Biochemist: The target is a YbjN domain-containing protein from Corynebacterium: MSDYTSDHSNHTGELTTSVPDGVLQPLSRHRVMAALETLGYAYTVDRDRRVSGDWGTATFGFDISGPDECFFSVRGYWDRYLPAERYADMLEHANNWNNGHYMPMAAVVSDPDGDLHFVTDYAVDYGYGATDEQICRHIERALSPAGTFFEELDDLFPDSVHL

The starting design is a 77-residue minibinder: MLEKLIERFQELIEGLEKGDISFVERNAWRFIRDAFIAAEKLRKDEDNPEELEELKELVREFKRKYREKKKEYQKRR

Modelled complex:
């Protein structure tokens, strides 16, 4: 069978319901939702139009940001927190993760009240757009290892407080 | 910025009072995330020490009320 690249889409992009794989397009919330659906992941959209989903003991946000809406971030948030006294132990754990994993980054962050939270983050600047495949890969690379990171935390920090 | 967080705090507490626990549990982390973002913005603006203190108190009050109401609701089960 001959290899044809002859799918000529019409010249008005508004009338086209699909774009061929490998085409860079601006990020959008709709494209992120479509990627989650393609991967088979459940999600919700809040009143501020932010996309999120729950996995085990963590919630993940799927956010587009930046002045040109070119940054796509997948952030995981542990469903617990610890008092400030635990900073050194939490930081050591996050640093051990980061030393063994290129992505996602694990961090210990302080809320305004001074309590400590584990978070993960994988963010990329798609300055010239992203393909649908890139968005799907970004989500997969963020979620699977972050799930591993969060899975053990309850046992490692049994003194943590449920949010 | 702070007014929006106060509004969300009120929505979450109302959800707890009504027993809509699944909504509140899914959205509690969003309140904390938004408070974290607000704190970062306020630290960049050196003229807002009072607003930072108000934000700190709002987060403390949310954690206290949320834990109390969540425990009360779980005992009813």
């Amino acid at each position: 069978m001959s290899d044809y690249t002859s799918d000529h889409s019409n010249h008005t992009g508004e009338l086209t319901t699909s774009v061929p794989d490998g085409v860079l397009q601006p990020l959008s919330r709709h494209r992120v939702m479509a990627a989650l659906e393609t991967l088979g992941y459940a999600y919700t959209v809040d009143r501020d139009r932010r996309v999120s989903g729950d996995w085990g003991t963590a919630t993940f946000g799927f956010d587009i940001s930046g002045p040109d809406e070119c940054f796509f971030s997948v952030r995981g948030y542990w469903d617990r927190y610890l008092p400030a006294e635990r900073y050194a132990d939490m930081l050591e754990h996050a640093n051990n993760w980061n030393n063994g994993h290129y992505m996602p980054m694990a961090a210990v962050v302080s809320d305004p009240d001074g309590d400590l939270h584990f978070v993960t983050d994988y963010a990329v600047d798609y300055g010239y757009g992203a393909t649908d495949e890139q968005i799907c890969r970004h989500i997969e690379r963020a979620l699977s290892p972050a799930g591993t990171f969060f899975e053990e935390l309850d046992d490692l920090f049994p003194d943590s407080v449920h949010l | 910025m702070l007014e929006k967080l106060i509004e969300r705090f009120q929505e979450l507490i109302e959800g707890l009072e009504k027993g809509d626990i699944s909504f509140v549990e899914r959205n509690a982390w969003r309140f904390i995330r938004d408070a974290f973002i607000a704190a970062e913005k306020l630290r960049k603006d050196e003229d807002n020490p009072e607003e930072l203190e108000e934000l700190k108190e709002l987060v403390r009050e949310f954690k206290r009320k949320y834990r109390e109401k969540k425990k009360e609701y779980q005992k009813r089960r």

Where does it sit?

Structural biologist: Its second and third helices lie against the target's strands and adjoining loops, from Asp46 and Arg50 across Tyr77 to Asp111, Pro112, Asp113 and Leu163. Its first helix reaches the target's Arg47 and Asp48. All structures and binding outcomes here are computed predictions, not measurements.

Biochemist: What does I32M+A39Y do?

Structural biologist: It outperforms the starting design in silico and becomes the parent. Ile32 lay against the target's Leu163, whereas Met32 reaches Asp111. Tyr39 keeps alanine's contact with target Pro112 and adds Asp111. Longer side chains may cover this loop better, though either change could be responsible.

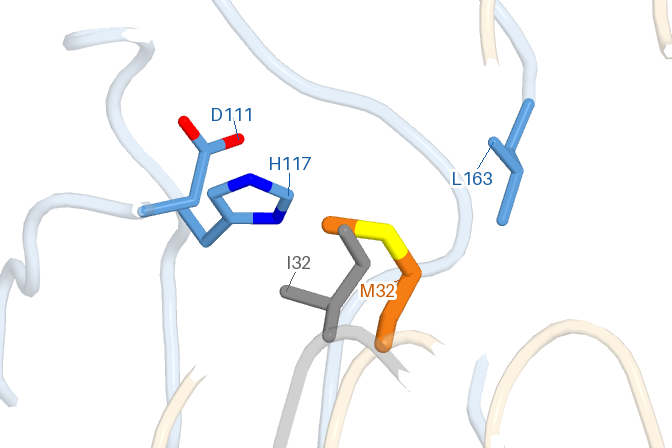
I32M near Asp111, His117 and Leu163, with the old side chain gray, the new one orange and target residues blue. Throughout, dashed lines are the polar contacts of just the one model drawn; the discussion ignores those that don't recur across predictions.

Biochemist: And F36I+K56R+V59I?

Structural biologist: That ranks far higher, and all three carry forward. Ile36 retains phenylalanine's contacts with target Val109, Asp111 and His117, giving up Ser110. Arg56 touches Pro112 as lysine did, but also hydrogen-bonds to its backbone, while Ile59 extends valine's reach to Asp113. Together they probably fit the loop more snugly.

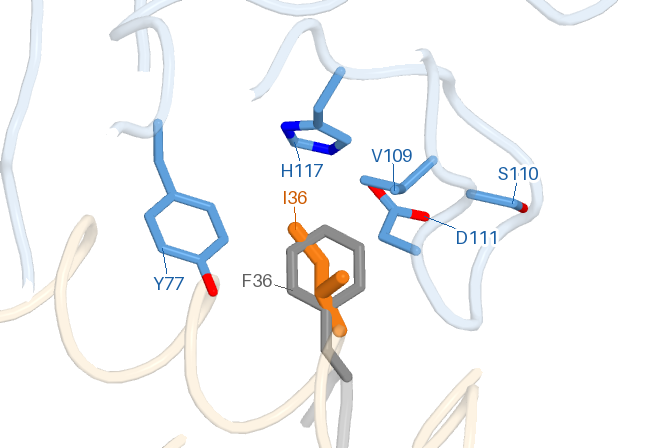
F36I with target Tyr77, Val109, Ser110, Asp111 and His117.

Biochemist: What about I59M+K70Y?

Structural biologist: It underperforms in silico, so the parent stays. Met59 meets the same target residues as isoleucine, Pro112 and Asp113. Tyr70, however, finds no lasting partner, and losing lysine's hydrogen bond to the target's His162 backbone may be the cost.

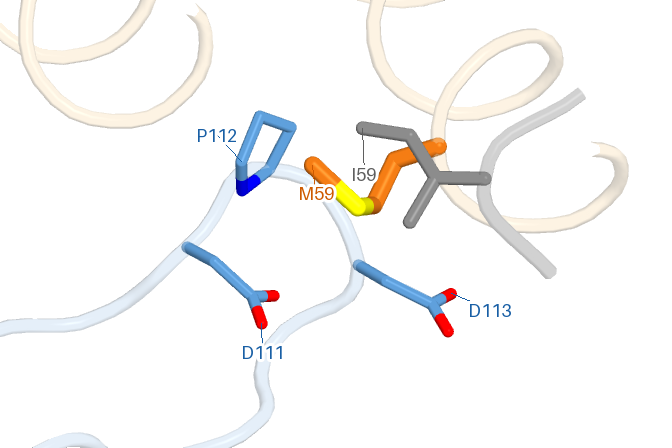
I59M with target Asp111, Pro112 and Asp113.

Biochemist: How does W29R+R33A fare?

Structural biologist: It ranks far lower and is dropped. The binder shifts, with Arg29 hydrogen-bonding to target Ala58 and Thr59 and giving up tryptophan's contacts with Tyr77, Trp78 and Leu163. Ala33 still touches Tyr77 but cannot keep arginine's salt bridge to Asp46. Neither change can be blamed alone.

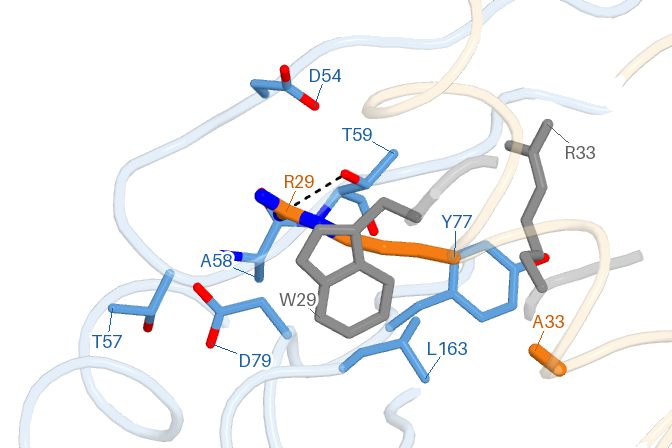
W29R+R33A with target residues including Ala58, Thr59, Tyr77 and Asp79.

Biochemist: Take M32A+R60Y+Y66W.

Structural biologist: The variant ranks below the parent. Ala32 loses methionine's packing on target Asp111 and His117, and Tyr60 forfeits the salt bridge to Asp113. Trp66 only grazes Leu163, where tyrosine rested. Each loss could contribute.

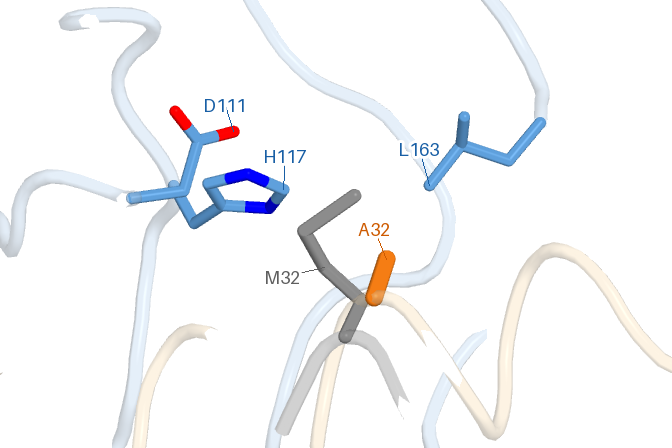
M32A with target Asp111, His117 and Leu163.

Biochemist: What comes of R8K+E40K+Y66H?

Structural biologist: It ranks about level, and the parent is kept. Lys8 preserves arginine's salt bridge to target Asp48. Position 40 goes from brushing Arg75 to no stable contact, and His66 replaces packing on Leu163 with a hydrogen bond to its backbone. These look like roughly even trades.

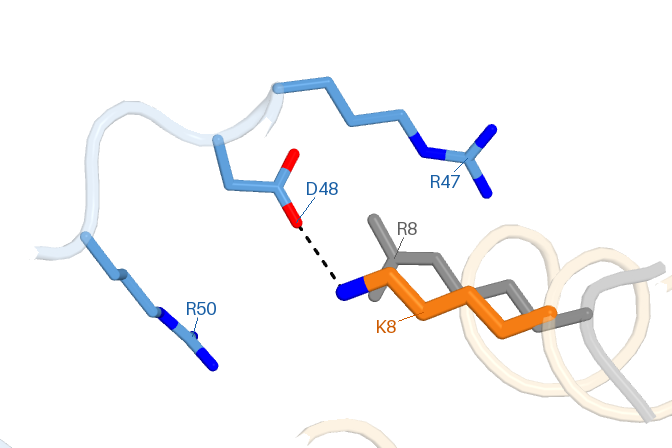
R8K with target Arg47, Asp48 and Arg50.

Biochemist: And A28L+R56W?

Structural biologist: It underperforms badly in silico, with no reliable placement on the target. In the parent, Ala28 skims target Leu163 and Arg56 bonds to Pro112's backbone. Added bulk or the loss of that bond might explain it.

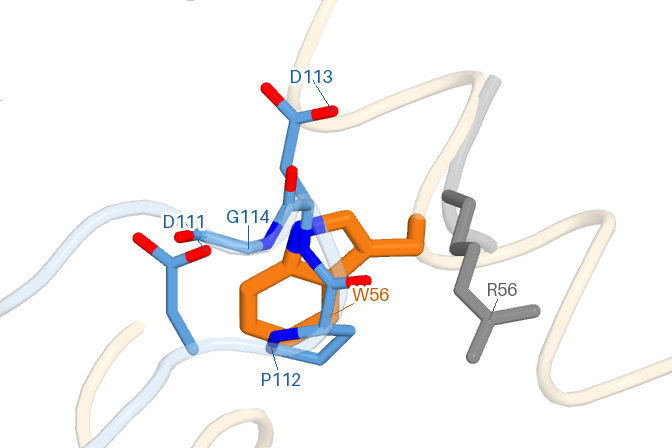
R56W, overlaid on the parent's pose, near target Asp111, Pro112, Asp113 and Gly114.

Biochemist: What happens with Y39H+K63Y?

Structural biologist: This ranks far lower too, and its position is uncertain. The parent's Tyr39 covers target Ser110 through Pro112, and Lys63 forms salt bridges with Asp111, Asp113 and Asp115. Tyrosine offers that acidic cluster no positive charge, a plausible liability.

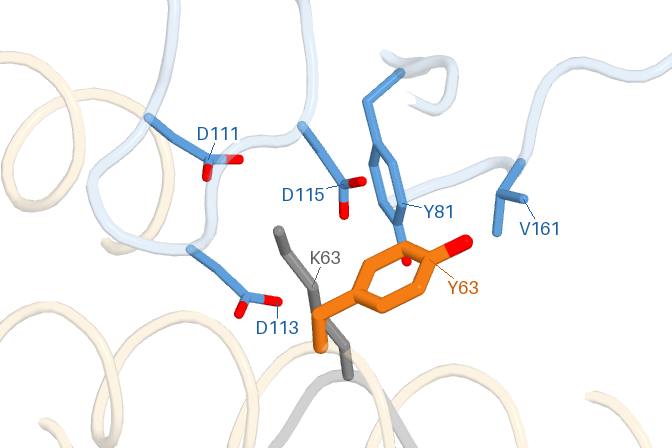
K63Y, overlaid on the parent's pose, near target Tyr81, Asp111, Asp113 and Asp115.

Biochemist: How about R30K+R56G?

Structural biologist: It falls far down the ranking, without a trustworthy pose. Arg30 hydrogen-bonds to target Thr44 and Ser52, which lysine may not bridge as well. Glycine removes the side chain that holds Pro112 and tends to destabilize helices.

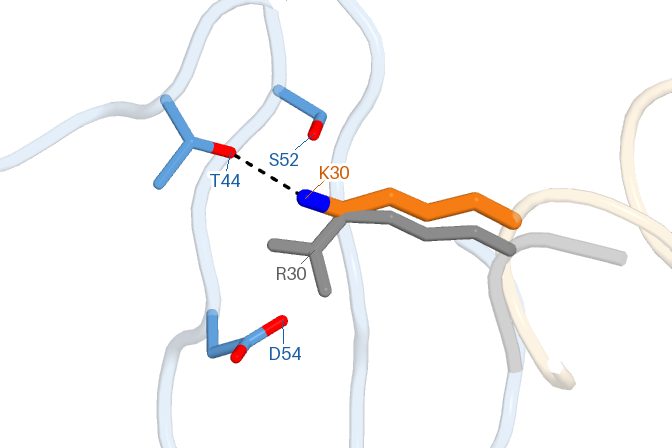
R30K with target Thr44, Ser52 and Asp54.

Biochemist: And I36T+L52E+R56E?

Structural biologist: Again it ranks far lower, and no clear complex emerges. Threonine is smaller and more polar than Ile36, which sits on target Val109, Asp111 and His117. The glutamates replace residues next to Pro112, so the acidic loop may repel them.

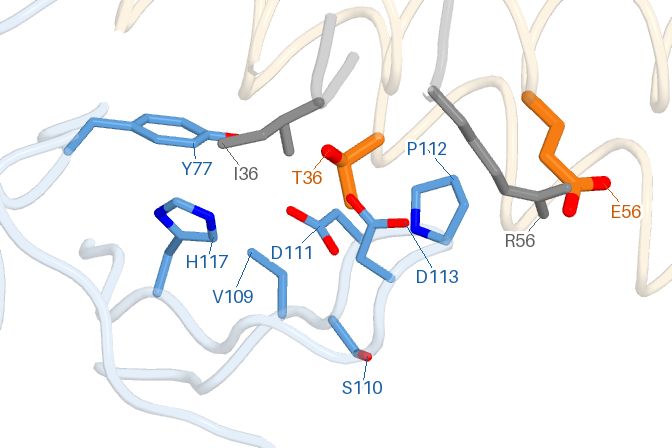
I36T and R56E with target residues including Val109, Asp111, Pro112 and Asp113.

Biochemist: What does I37D do?

Structural biologist: It ranks higher and becomes the parent. Isoleucine made only glancing contact with target Arg50 and Tyr77. Aspartate forms salt bridges with Arg50 and Arg75 and hydrogen-bonds to Tyr77. This change is made alone, so it earns the credit, presumably because an acid complements this basic patch.

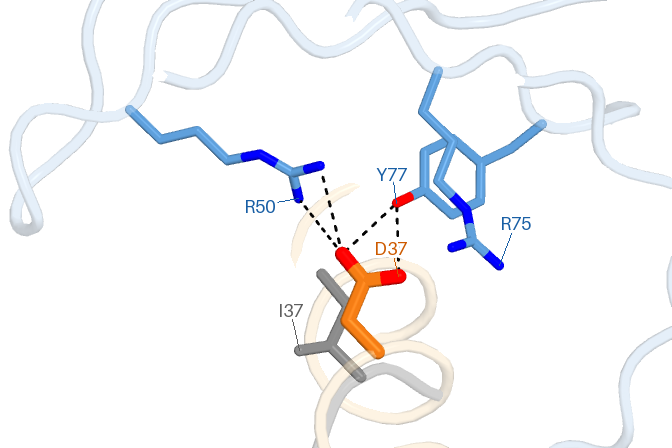
I37D with target Arg50, Arg75 and Tyr77.

Biochemist: What about M32S+I36K+R67W?

Structural biologist: It underperforms heavily in silico and cannot be placed with confidence. Met32 and Ile36 both lie against target Asp111 and His117, and polar replacements probably spoil that packing. Arg67, which hydrogen-bonds to target Tyr81 in the parent, is lost too.

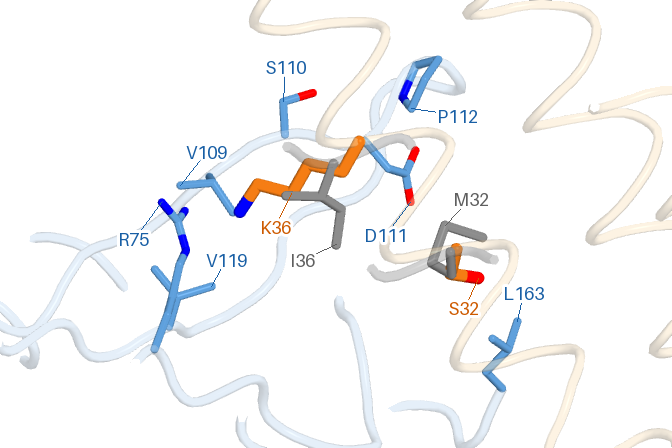
I36K and M32S, overlaid on the parent's pose, near target residues including Val109, Asp111 and Leu163.

Biochemist: How does W29Y+I36T+D37L compare?

Structural biologist: It ranks far beneath the parent. Tyr29 gains hydrogen bonds to target Asp79 and His162 but loses tryptophan's contacts with Arg80 and His117. Thr36 retains only Asp111, and Leu37 abandons the bonds to Arg50, Arg75 and Tyr77. That fits the earlier benefit of aspartate, though all three may matter.

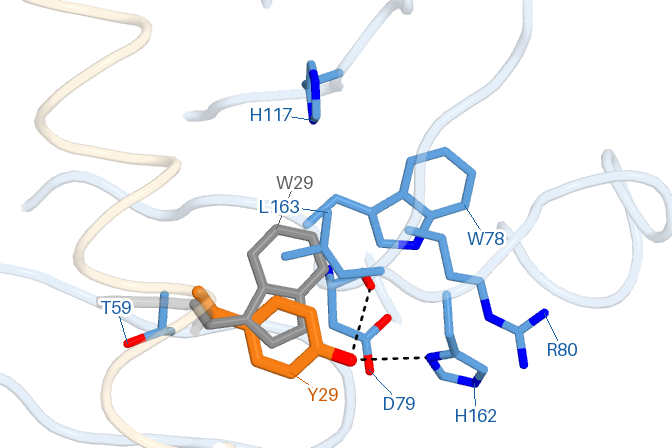
W29Y with target residues including Asp79, Arg80, His117, His162 and Leu163.

Biochemist: And L52K+F62V?

Structural biologist: The pair ranks far lower. Leu52 and Phe62 only brush target Pro112 and Leu163, respectively, and their replacements make no lasting contact. Such small losses don't explain the drop; perhaps these residues support the binder's own fold.

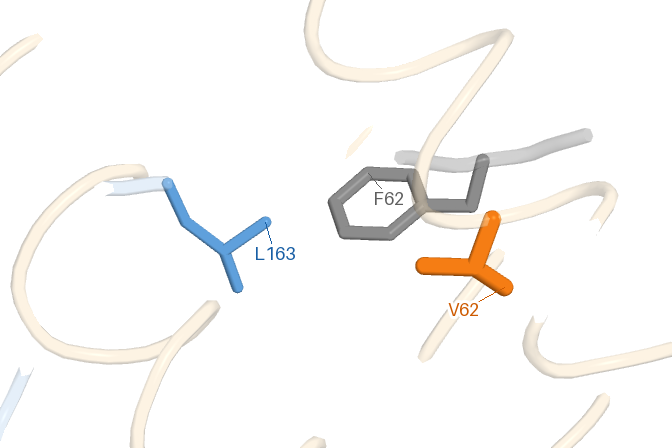
F62V with target Leu163.

Biochemist: What of D37S+L55W+K63R?

Structural biologist: It underperforms sharply in silico, leaving no dependable pose. Serine removes the charge facing target Arg50 and Arg75, and tryptophan may crowd Pro112, where Leu55 rests. Arg63 keeps lysine's charge, but its fit among the target's aspartates is unknown.

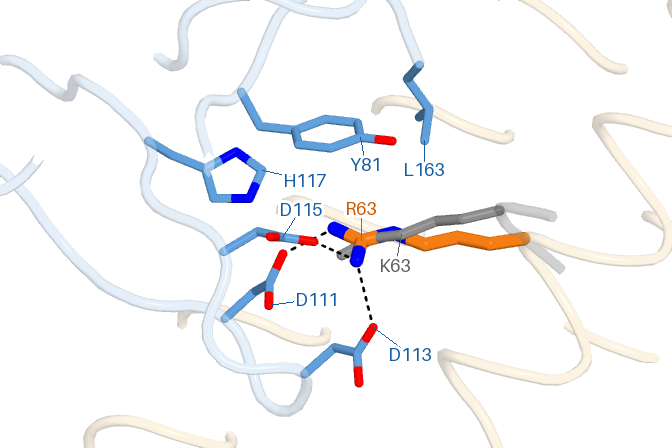
K63R with target residues including Tyr81, Asp111, Asp113 and Asp115.

Biochemist: What does W29R+K70R give?

Structural biologist: It outperforms the parent in silico and is kept. Arg29 trades tryptophan's broad packing for a salt bridge to target Asp79. Arg70 packs against and hydrogen-bonds to His162, replacing lysine's backbone bonds to His162 and Leu163. The binder's Arg33 also gains bonds to target Asp46 and Ser52. W29R's earlier poor showing may therefore reflect R33A, although the parent differed too.

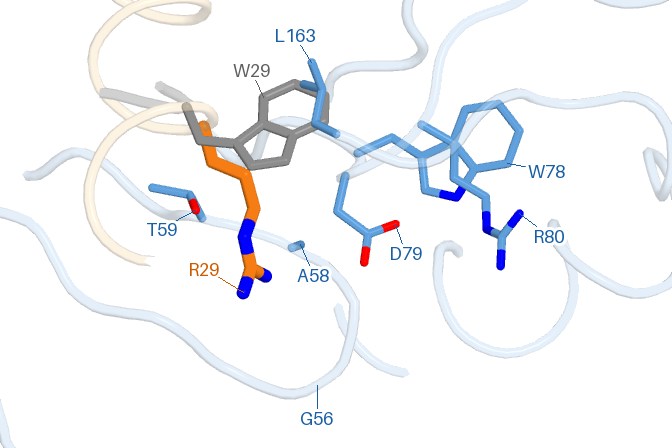
W29R with target residues including Trp78, Asp79, Arg80 and Leu163.

Biochemist: Which design ranks best overall?

Structural biologist: That one, carrying W29R+I32M+F36I+I37D+A39Y+K56R+V59I+K70R. It ranks far above the start, with a confidently predicted interface: MLEKLIERFQELIEGLEKGDISFVERNARRFMRDAIDAYEKLRKDEDNPEELEELRELIREFKRKYREKRKEYQKRR

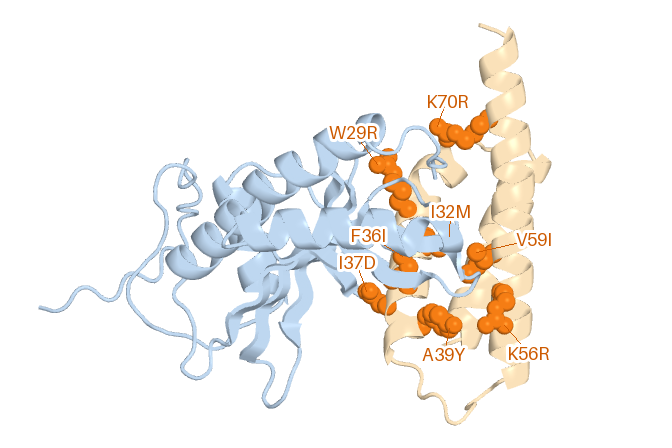
The final complex, with the target pale blue, the binder pale orange and side chains that differ from the start as orange spheres.

Biochemist: So what does this target want?

Structural biologist: The predictions favor charge matched patch by patch around a packed center. The clearest case is an acid at binder position 37, facing target Arg50 and Arg75. The other preferences are inferred from combined changes. Met32, Ile36, Tyr39, Leu55 and Ile59 supply hydrophobic or aromatic surface against target Val109, His117 and the Pro112 loop. Arg56 bonds to that loop's backbone, while Arg60 and Lys63 answer its aspartates. The binder's Arg29, Arg30 and Arg33 meet target Asp79, Asp54 and Asp46, respectively, and Arg70 holds His162.

The predictions disfavor small or polar residues at binder positions 32 and 36, acids beside the acidic loop, and losing the charge at 33, 37, 56 or 63. They also suggest preserving Leu52 and Phe62, even though these hardly contact the target.